# Side-chain requirements of a nanobody against a SnoaL-like protein

The target, a SnoaL-like domain-containing protein from Acrocarpospora, poses a mixed chemical problem. The site joins a helical surface, where apolar side chains alternate with serines and charged residues, to a strand with backbone groups available for hydrogen bonding. A binder must cover the apolar parts without leaving polar groups buried and unpaired.

Target sequence: MDLHARYANAIDDGDAEAWARCFTPDGVLRTNRPLEVTGRLALRAFAESWIASRPGPSRHITWHHLVLEAELAGRCSAGLLVTTAEGVSMSYTAVYRDRFERVRAEWLLKERVVAIDRPERWER

Starting nanobody: QVQLQESGGGLVQAGGSLRLSCAASGNTLDINNMGWYRQAPGKEREFVAAIIEGLKPAYADSVKGRFTISRDNAKNTVYLQMNSLKPEDTAVYYCASLSKGYWGQGTQVTVSS

Predicted complex (target, then binder):
Amino acid sequence: MDLHARYANAIDDGDAEAWARCFTPDGVLRTNRPLEVTGRLALRAFAESWIASRPGPSRHITWHHLVLEAELAGRCSAGLLVTTAEGVSMSYTAVYRDRFERVRAEWLLKERVVAIDRPERWER
Amino acid sequence: QVQLQESGGGLVQAGGSLRLSCAASGNTLDINNMGWYRQAPGKEREFVAAIIEGLKPAYADSVKGRFTISRDNAKNTVYLQMNSLKPEDTAVYYCASLSKGYWGQGTQVTVSS
């Protein structure tokens, strides 16, 4: 499924519009930090703030993908690498739990739940 | 139900300033994650600015350096300070809760040349 690559490339390239279009028009991003963002306009706004806030170039990585096509659901492990003047570090690890929708020939995210490991390390 | 009320719009000449306010009320309120959007006649609603807890404020490229979003938690209010206004800033401006998808009814900003 090409969706995981489009999502990661868009946000890491700093393309908030392309990232938001990975979701359905009413799509939702949820995290356990906590955060909830609903709809493409809000998702784009979140992506703009996230891109502006990262301490350096980022690489979202995902692995161990499980896609249940009949259920339009998925799960994967995720991580965020960031490069700064001090080097490359893994900022966090997480699990993504996804619900999908098919719109014409495209797979889009209806919902992504990001369960960040040890979320207390990133609370403000 | 959360209600969002924009105010502060009006007619202003190019180069002028306006400050928009978005007051939030209701039985559930979270102004930590809020955005301003605008819609000109015949165009789609577009992002203007966002304030998100734990992240830097974000702005559309067309307004960077001219507009500032801010928040007053004591008043449950988000502001958009608009300086150096241009005719292309003419639009209905909406505030929105990013987490709940609630929208205000909008306030008209008209910038004359």

The structures and binding verdicts that follow are all computed rather than measured. Residues are numbered sequentially along each chain, not by an antibody scheme. Mutations always refer to the binder, and each variant is compared with its parent, the best design so far.

Initially, the binder's framework residues Y37, R45 and W103 gather around target L41, while CDR2 covers the helix from target A45 to S53 and CDR3 meets the strand at target E36 and T38.

## 1. I52F+L98M+G101A

In CDR2, I52 rests on target F46 and S49. In CDR3, L98 touches target A42 and shares a backbone hydrogen bond with T38, while G101 has no steady contact. In the model, I52F+L98M+G101A appears to improve binding, and the variant becomes the parent. F52 additionally reaches target A45, M98 keeps the leucine's contacts, and A101 grazes target T38. Fuller apolar coverage may help, but this variant alone cannot apportion credit.

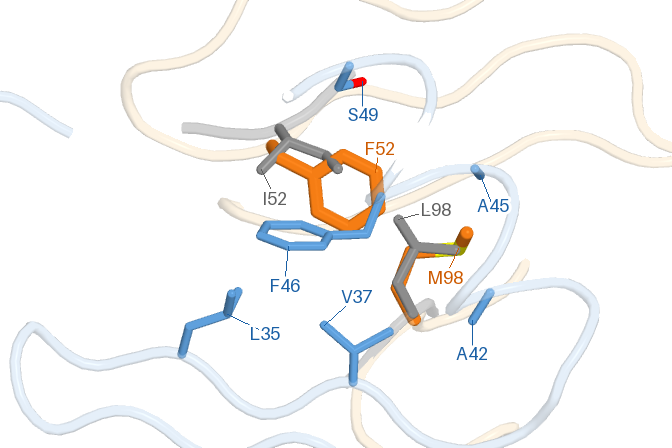
L98M and I52F near target A42, A45, F46 and S49, with old side chains in gray, new ones in orange and target residues in blue. Throughout, dashed lines are the polar contacts of just the one model drawn; some don't hold up in repeat predictions, and the text doesn't count them.

## 2. N33H+F52I+G54V

N33 in CDR1 brushes target L35, F52 lies against target A45, F46 and S49, and G54 lacks a stable partner. N33H+F52I+G54V is expected to weaken the complex greatly and is discarded. No reliable pose emerges, so the loss cannot be traced to any one mutation.

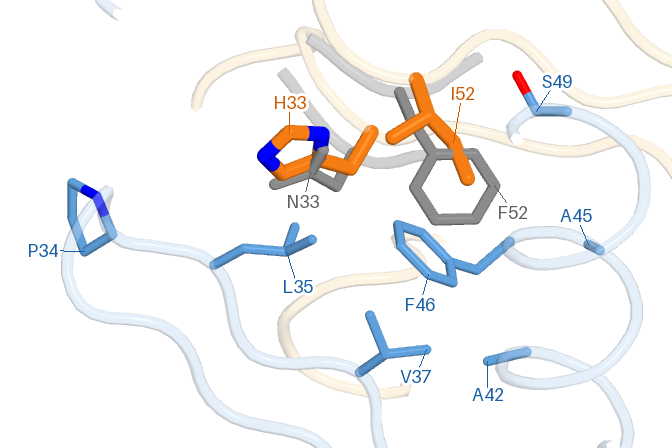
F52I and N33H beside target P34, L35, A45, F46 and S49.

## 3. M98L

This reversion alters only M98, which contacts target A42 and bonds to the backbone of T38. Per the model, M98L probably lowers affinity, so methionine stays. Leucine merely skims target E36, V37 and A42, and both it and binder S99 lose their hydrogen bonds to target T38. An unbranched, flexible side chain may let CDR3 settle closer to the strand.

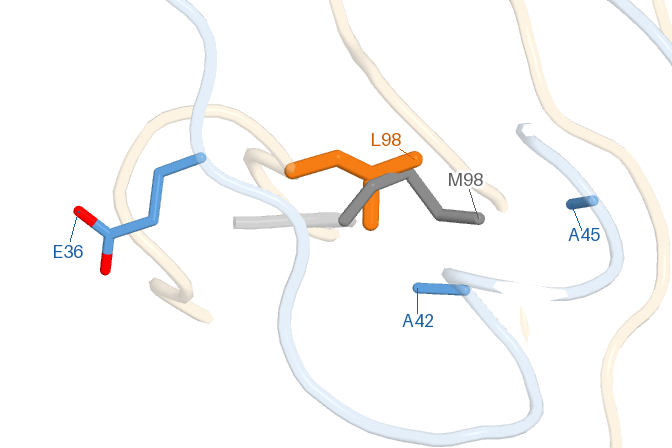
M98L with target E36, A42 and A45.

## 4. L55P

L55 in CDR2 leans on target F46, S49 and S53. The computed verdict on L55P is strongly destabilizing for binding, and the parent stands. The model cannot place this variant with confidence. Proline shortens the apolar side chain and constrains the backbone, either of which could spoil the loop's fit to the helix.

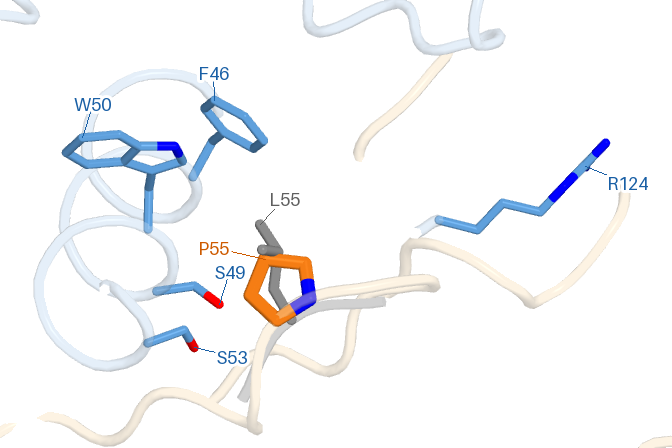
L55P facing target F46, S49, W50 and S53.

## 5. E53Q+P57L+S99L

In CDR2, E53 has no persistent contact and P57 grazes target S49. S99 in CDR3 touches target E36 and makes a backbone hydrogen bond to T38. With E53Q+P57L+S99L in place, the binder is predicted to fall far short of the parent, which is retained. No dependable pose is found. Crowding at the strand or a loosened CDR2 could be responsible, but the mutations are not separated.

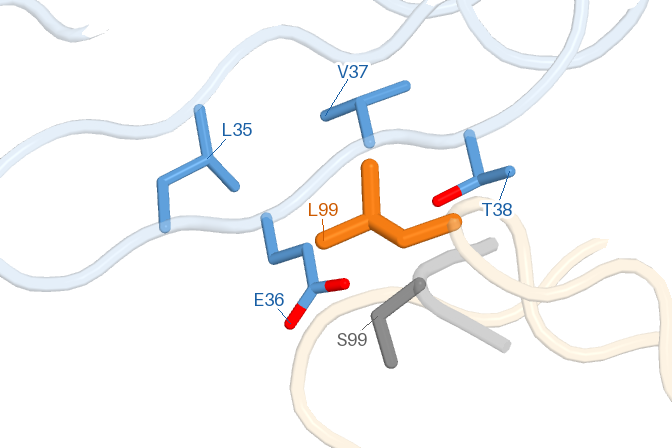
S99L, overlaid on the parent's pose, near target L35, E36, V37 and T38.

## 6. N33M+A58N+A101V

N33 and A101 lightly touch target L35 and T38, respectively, while A58 in CDR2 sits against target E48 and S49, with a backbone hydrogen bond to the latter. N33M+A58N+A101V appears to impair modelled binding and is not kept. M33 now packs against target L35 and E36, V101 meets target T38, and binder K100 forms a salt bridge with target E36, but N58 lacks the bond to the helix. Added contacts evidently do not guarantee a better prediction, although the responsible mutation is unknown.

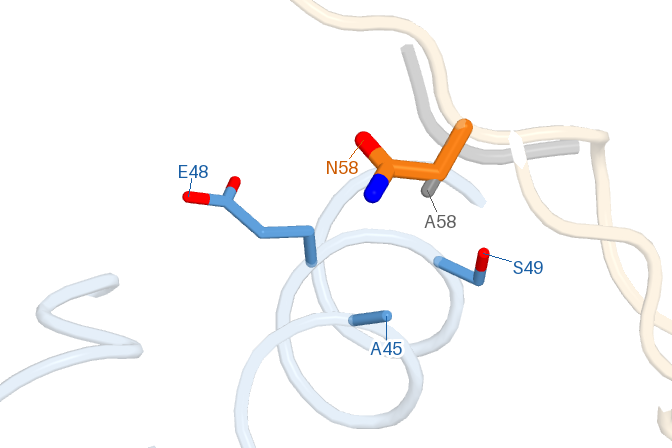
A58N beside target A45, E48 and S49.

## 7. N33D

Here N33, at the fringe of target L35, takes on a negative charge with little change in shape. N33D is expected to strengthen the complex, and it is carried forward. D33 sits more firmly on target L35, which binder F52 now also reaches, and binder S99 gains a backbone hydrogen bond with target E36. The benefit may come from better seating along the strand, since no salt bridge to D33 is seen in this variant.

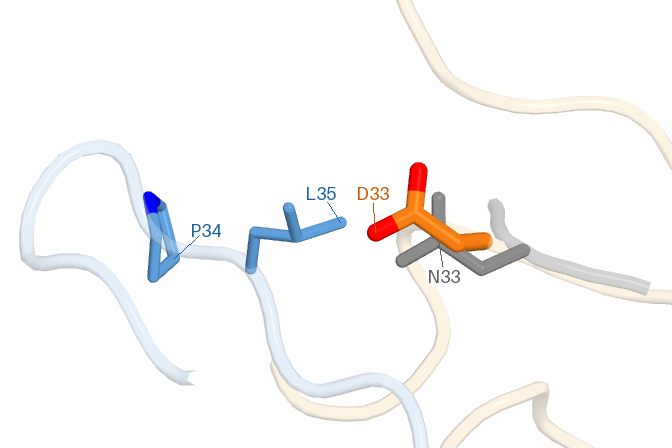
N33D next to target P34 and L35.

## 8. M98L

The reversion now comes in the D33 background, where M98 still engages target T38 and A42. Per the model, M98L probably lowers affinity sharply, and the parent is unchanged. Leucine retains target A42 but loses the backbone bond to T38. Binder S99 also lets go of target E36, and binder A58 loses its bond to target S49. In both backgrounds, then, methionine seems to support the pairing with the strand.

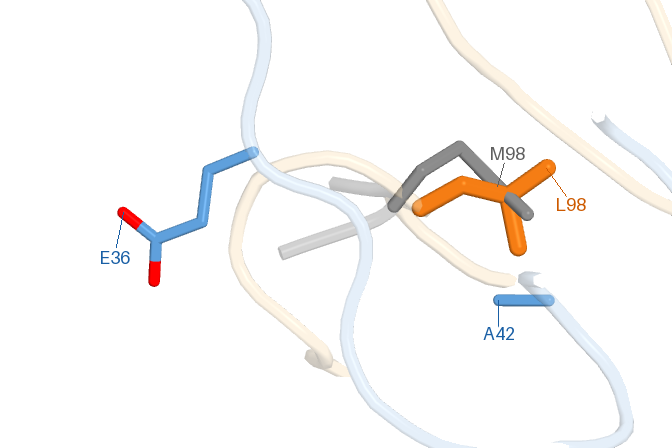
M98L with target E36 and A42.

## 9. F52E

F52 now covers target L35, A45, F46 and S49, a largely apolar patch. F52E is predicted to be severely destabilizing for binding and is rejected. The variant has no credible pose. A carboxylate here would probably shed its water without finding a compensating positive charge.

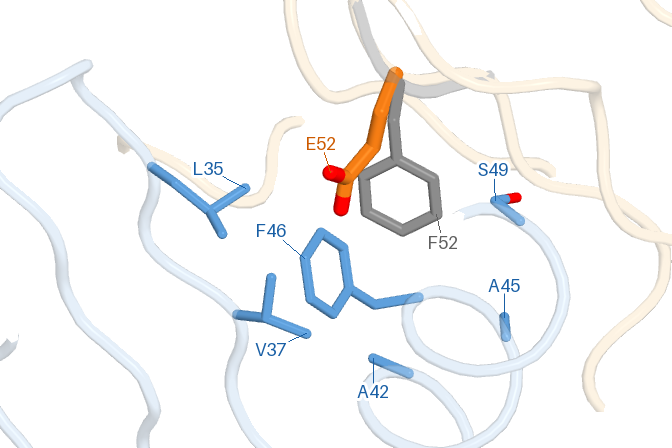
F52E, superimposed on the parent's pose, among target L35, A45, F46 and S49.

## 10. F52M

The same ring, spanning target L35 and the helix, gives way to a flexible apolar chain. With F52M in place, the binder appears to underperform the parent in the prediction, so phenylalanine remains. M52 holds only target F46, while binder F47 loses target L41 and binder A58 loses target A45. Apolar character alone seems insufficient, and shape or rigidity may also matter.

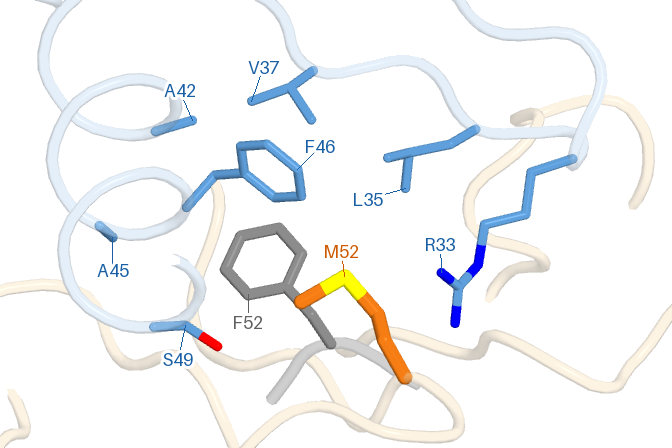
F52M near target L35, A45, F46 and S49.

## 11. G54K

G54 in CDR2 just reaches target R124. G54K appears to have essentially no effect on predicted binding and is not adopted. The lysine brushes target R33, W122, E123 and R124, while binder K100 gains target T38 and binder A58 loses its bond to target S49. This position probably lies at the rim, where a long side chain can remain in water.

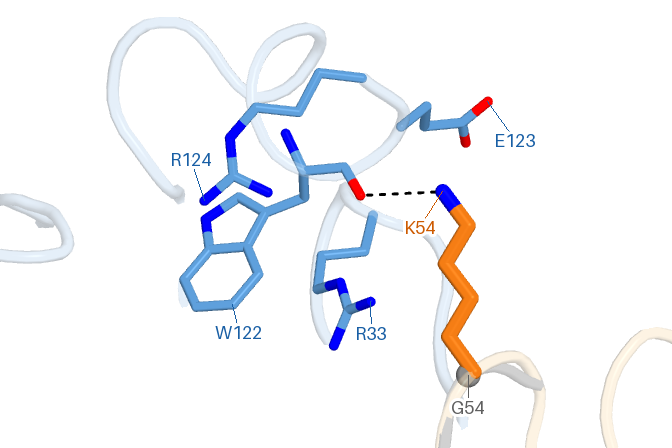
G54K with target R33, W122, E123 and R124.

## 12. S99Q

S99 lies against target E36 and makes backbone hydrogen bonds with both E36 and T38. S99Q is expected to weaken the complex greatly, so serine stays. Glutamine keeps neither bond and only skims target E36, and binder F52 loses target L35. A small side chain probably lets the two backbones approach, which would also fit the earlier variant containing S99L.

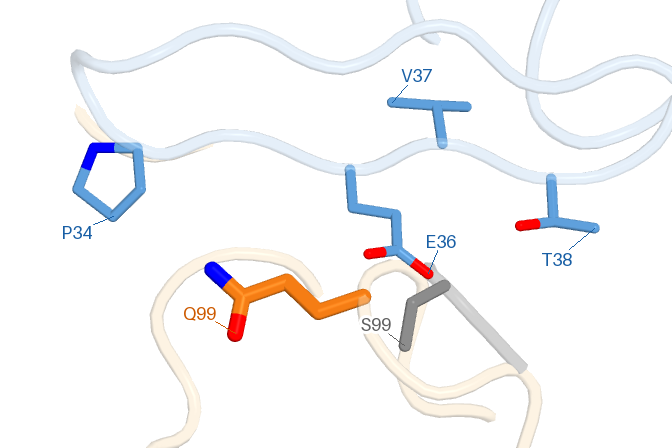
S99Q alongside target P34, E36, V37 and T38.

## 13. N32T+F52L+S99F

N32 in CDR1 grazes target P34, F52 covers the patch around target F46, and S99 bonds to the strand. Per the model, N32T+F52L+S99F probably lowers affinity drastically, and it is set aside. No pose can be trusted. Bulk at binder position 99 is a plausible cause, given S99Q, but the other mutations may contribute.

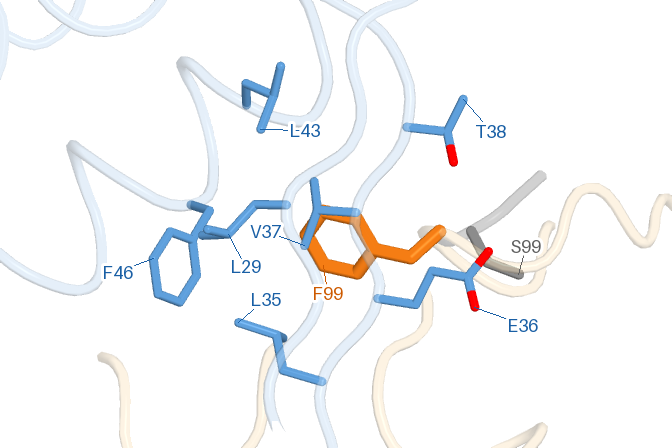
S99F, placed on the parent's pose, near target L35, E36, V37, T38 and F46.

## 14. F52V

A small, branched side chain replaces F52, which contacts target L35, A45, F46 and S49. The computed verdict on F52V is stabilizing for binding, and this variant becomes the parent. V52 touches only target F46 and S49, but the pose shifts. Binder D33 forms a salt bridge with target R124, and binder Y37 and R45 pack against target L41 in place of binder F47. Valine may permit this reseating while still covering the helix, which the longer methionine apparently does not achieve.

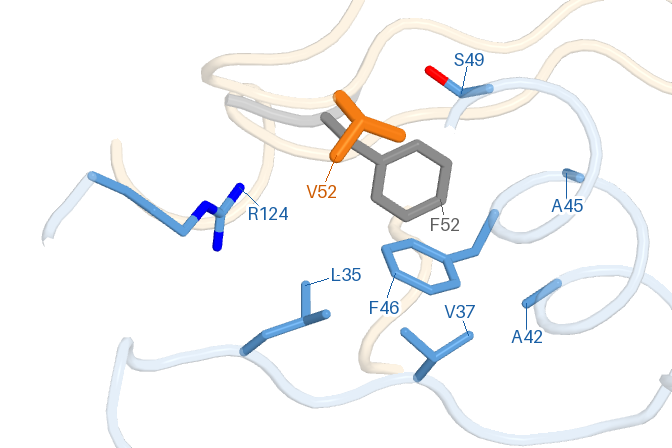
F52V with target L35, A45, F46, S49 and R124.

## 15. L55E

In the shifted pose, L55 rests on target S49, W50 and S53. With L55E in place, the binder is predicted to trail the parent by a wide margin, so leucine is kept. The model finds no convincing arrangement. Together with L55P, this suggests that the surface around target W50 needs a sizeable apolar partner.

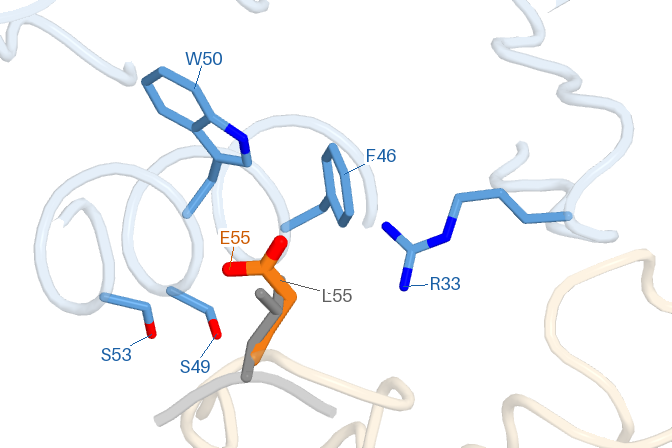
L55E facing target F46, S49, W50 and S53.

## 16. M98F

M98 now contacts target A42, A45 and F46 while keeping its backbone bond with T38. M98F appears to impair predicted binding and is not retained. Phenylalanine preserves these contacts and adds target V37, although binder F47 loses target R44. The contacts do not clearly explain the decline, but a rigid ring may fit less comfortably than methionine.

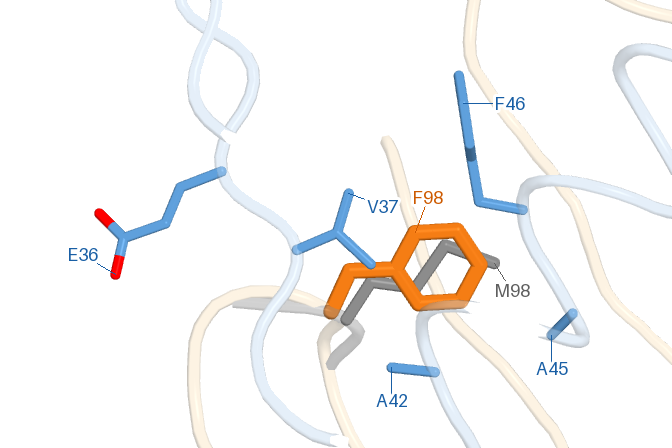
M98F among target V37, A42, A45 and F46.

## What the target asks of a binder

The best design is variant 14, which differs from the start by N33D+I52V+L98M+G101A. It is predicted to bind far better than the starting nanobody, with a confidently modelled interface.

Final sequence: QVQLQESGGGLVQAGGSLRLSCAASGNTLDINDMGWYRQAPGKEREFVAAIVEGLKPAYADSVKGRFTISRDNAKNTVYLQMNSLKPEDTAVYYCASMSKAYWGQGTQVTVSS

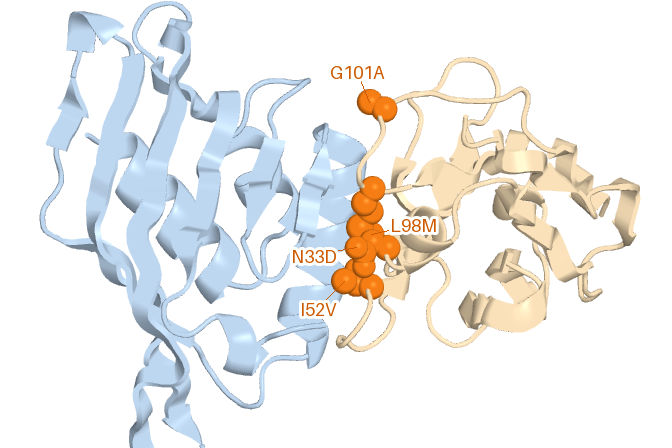
The final complex, with the target in pale blue, the binder in pale orange and the side chains changed from the start as orange spheres.

Along the target strand, the predictions favor flexible methionine at binder position 98 and small serine at 99, both making backbone hydrogen bonds to target T38. Against the helix, they favor compact valine at binder position 52 and leucine at 55, covering target F46, S49, W50 and S53. Aspartate is preferred to asparagine at binder position 33, where it ultimately pairs with target R124. The binder's framework around target L41, and its K56 bonding to the helix, also carry the interface but remain untested. Binder position 54 tolerates lysine, and the contribution of binder A101 is never isolated.

The predictions disfavor glutamate at binder positions 52 and 55, methionine at 52, proline at 55, leucine or phenylalanine at 98, and a larger side chain at 99. Overall, they favor side chains that let the binder sit well against both strand and helix over those that simply add contact.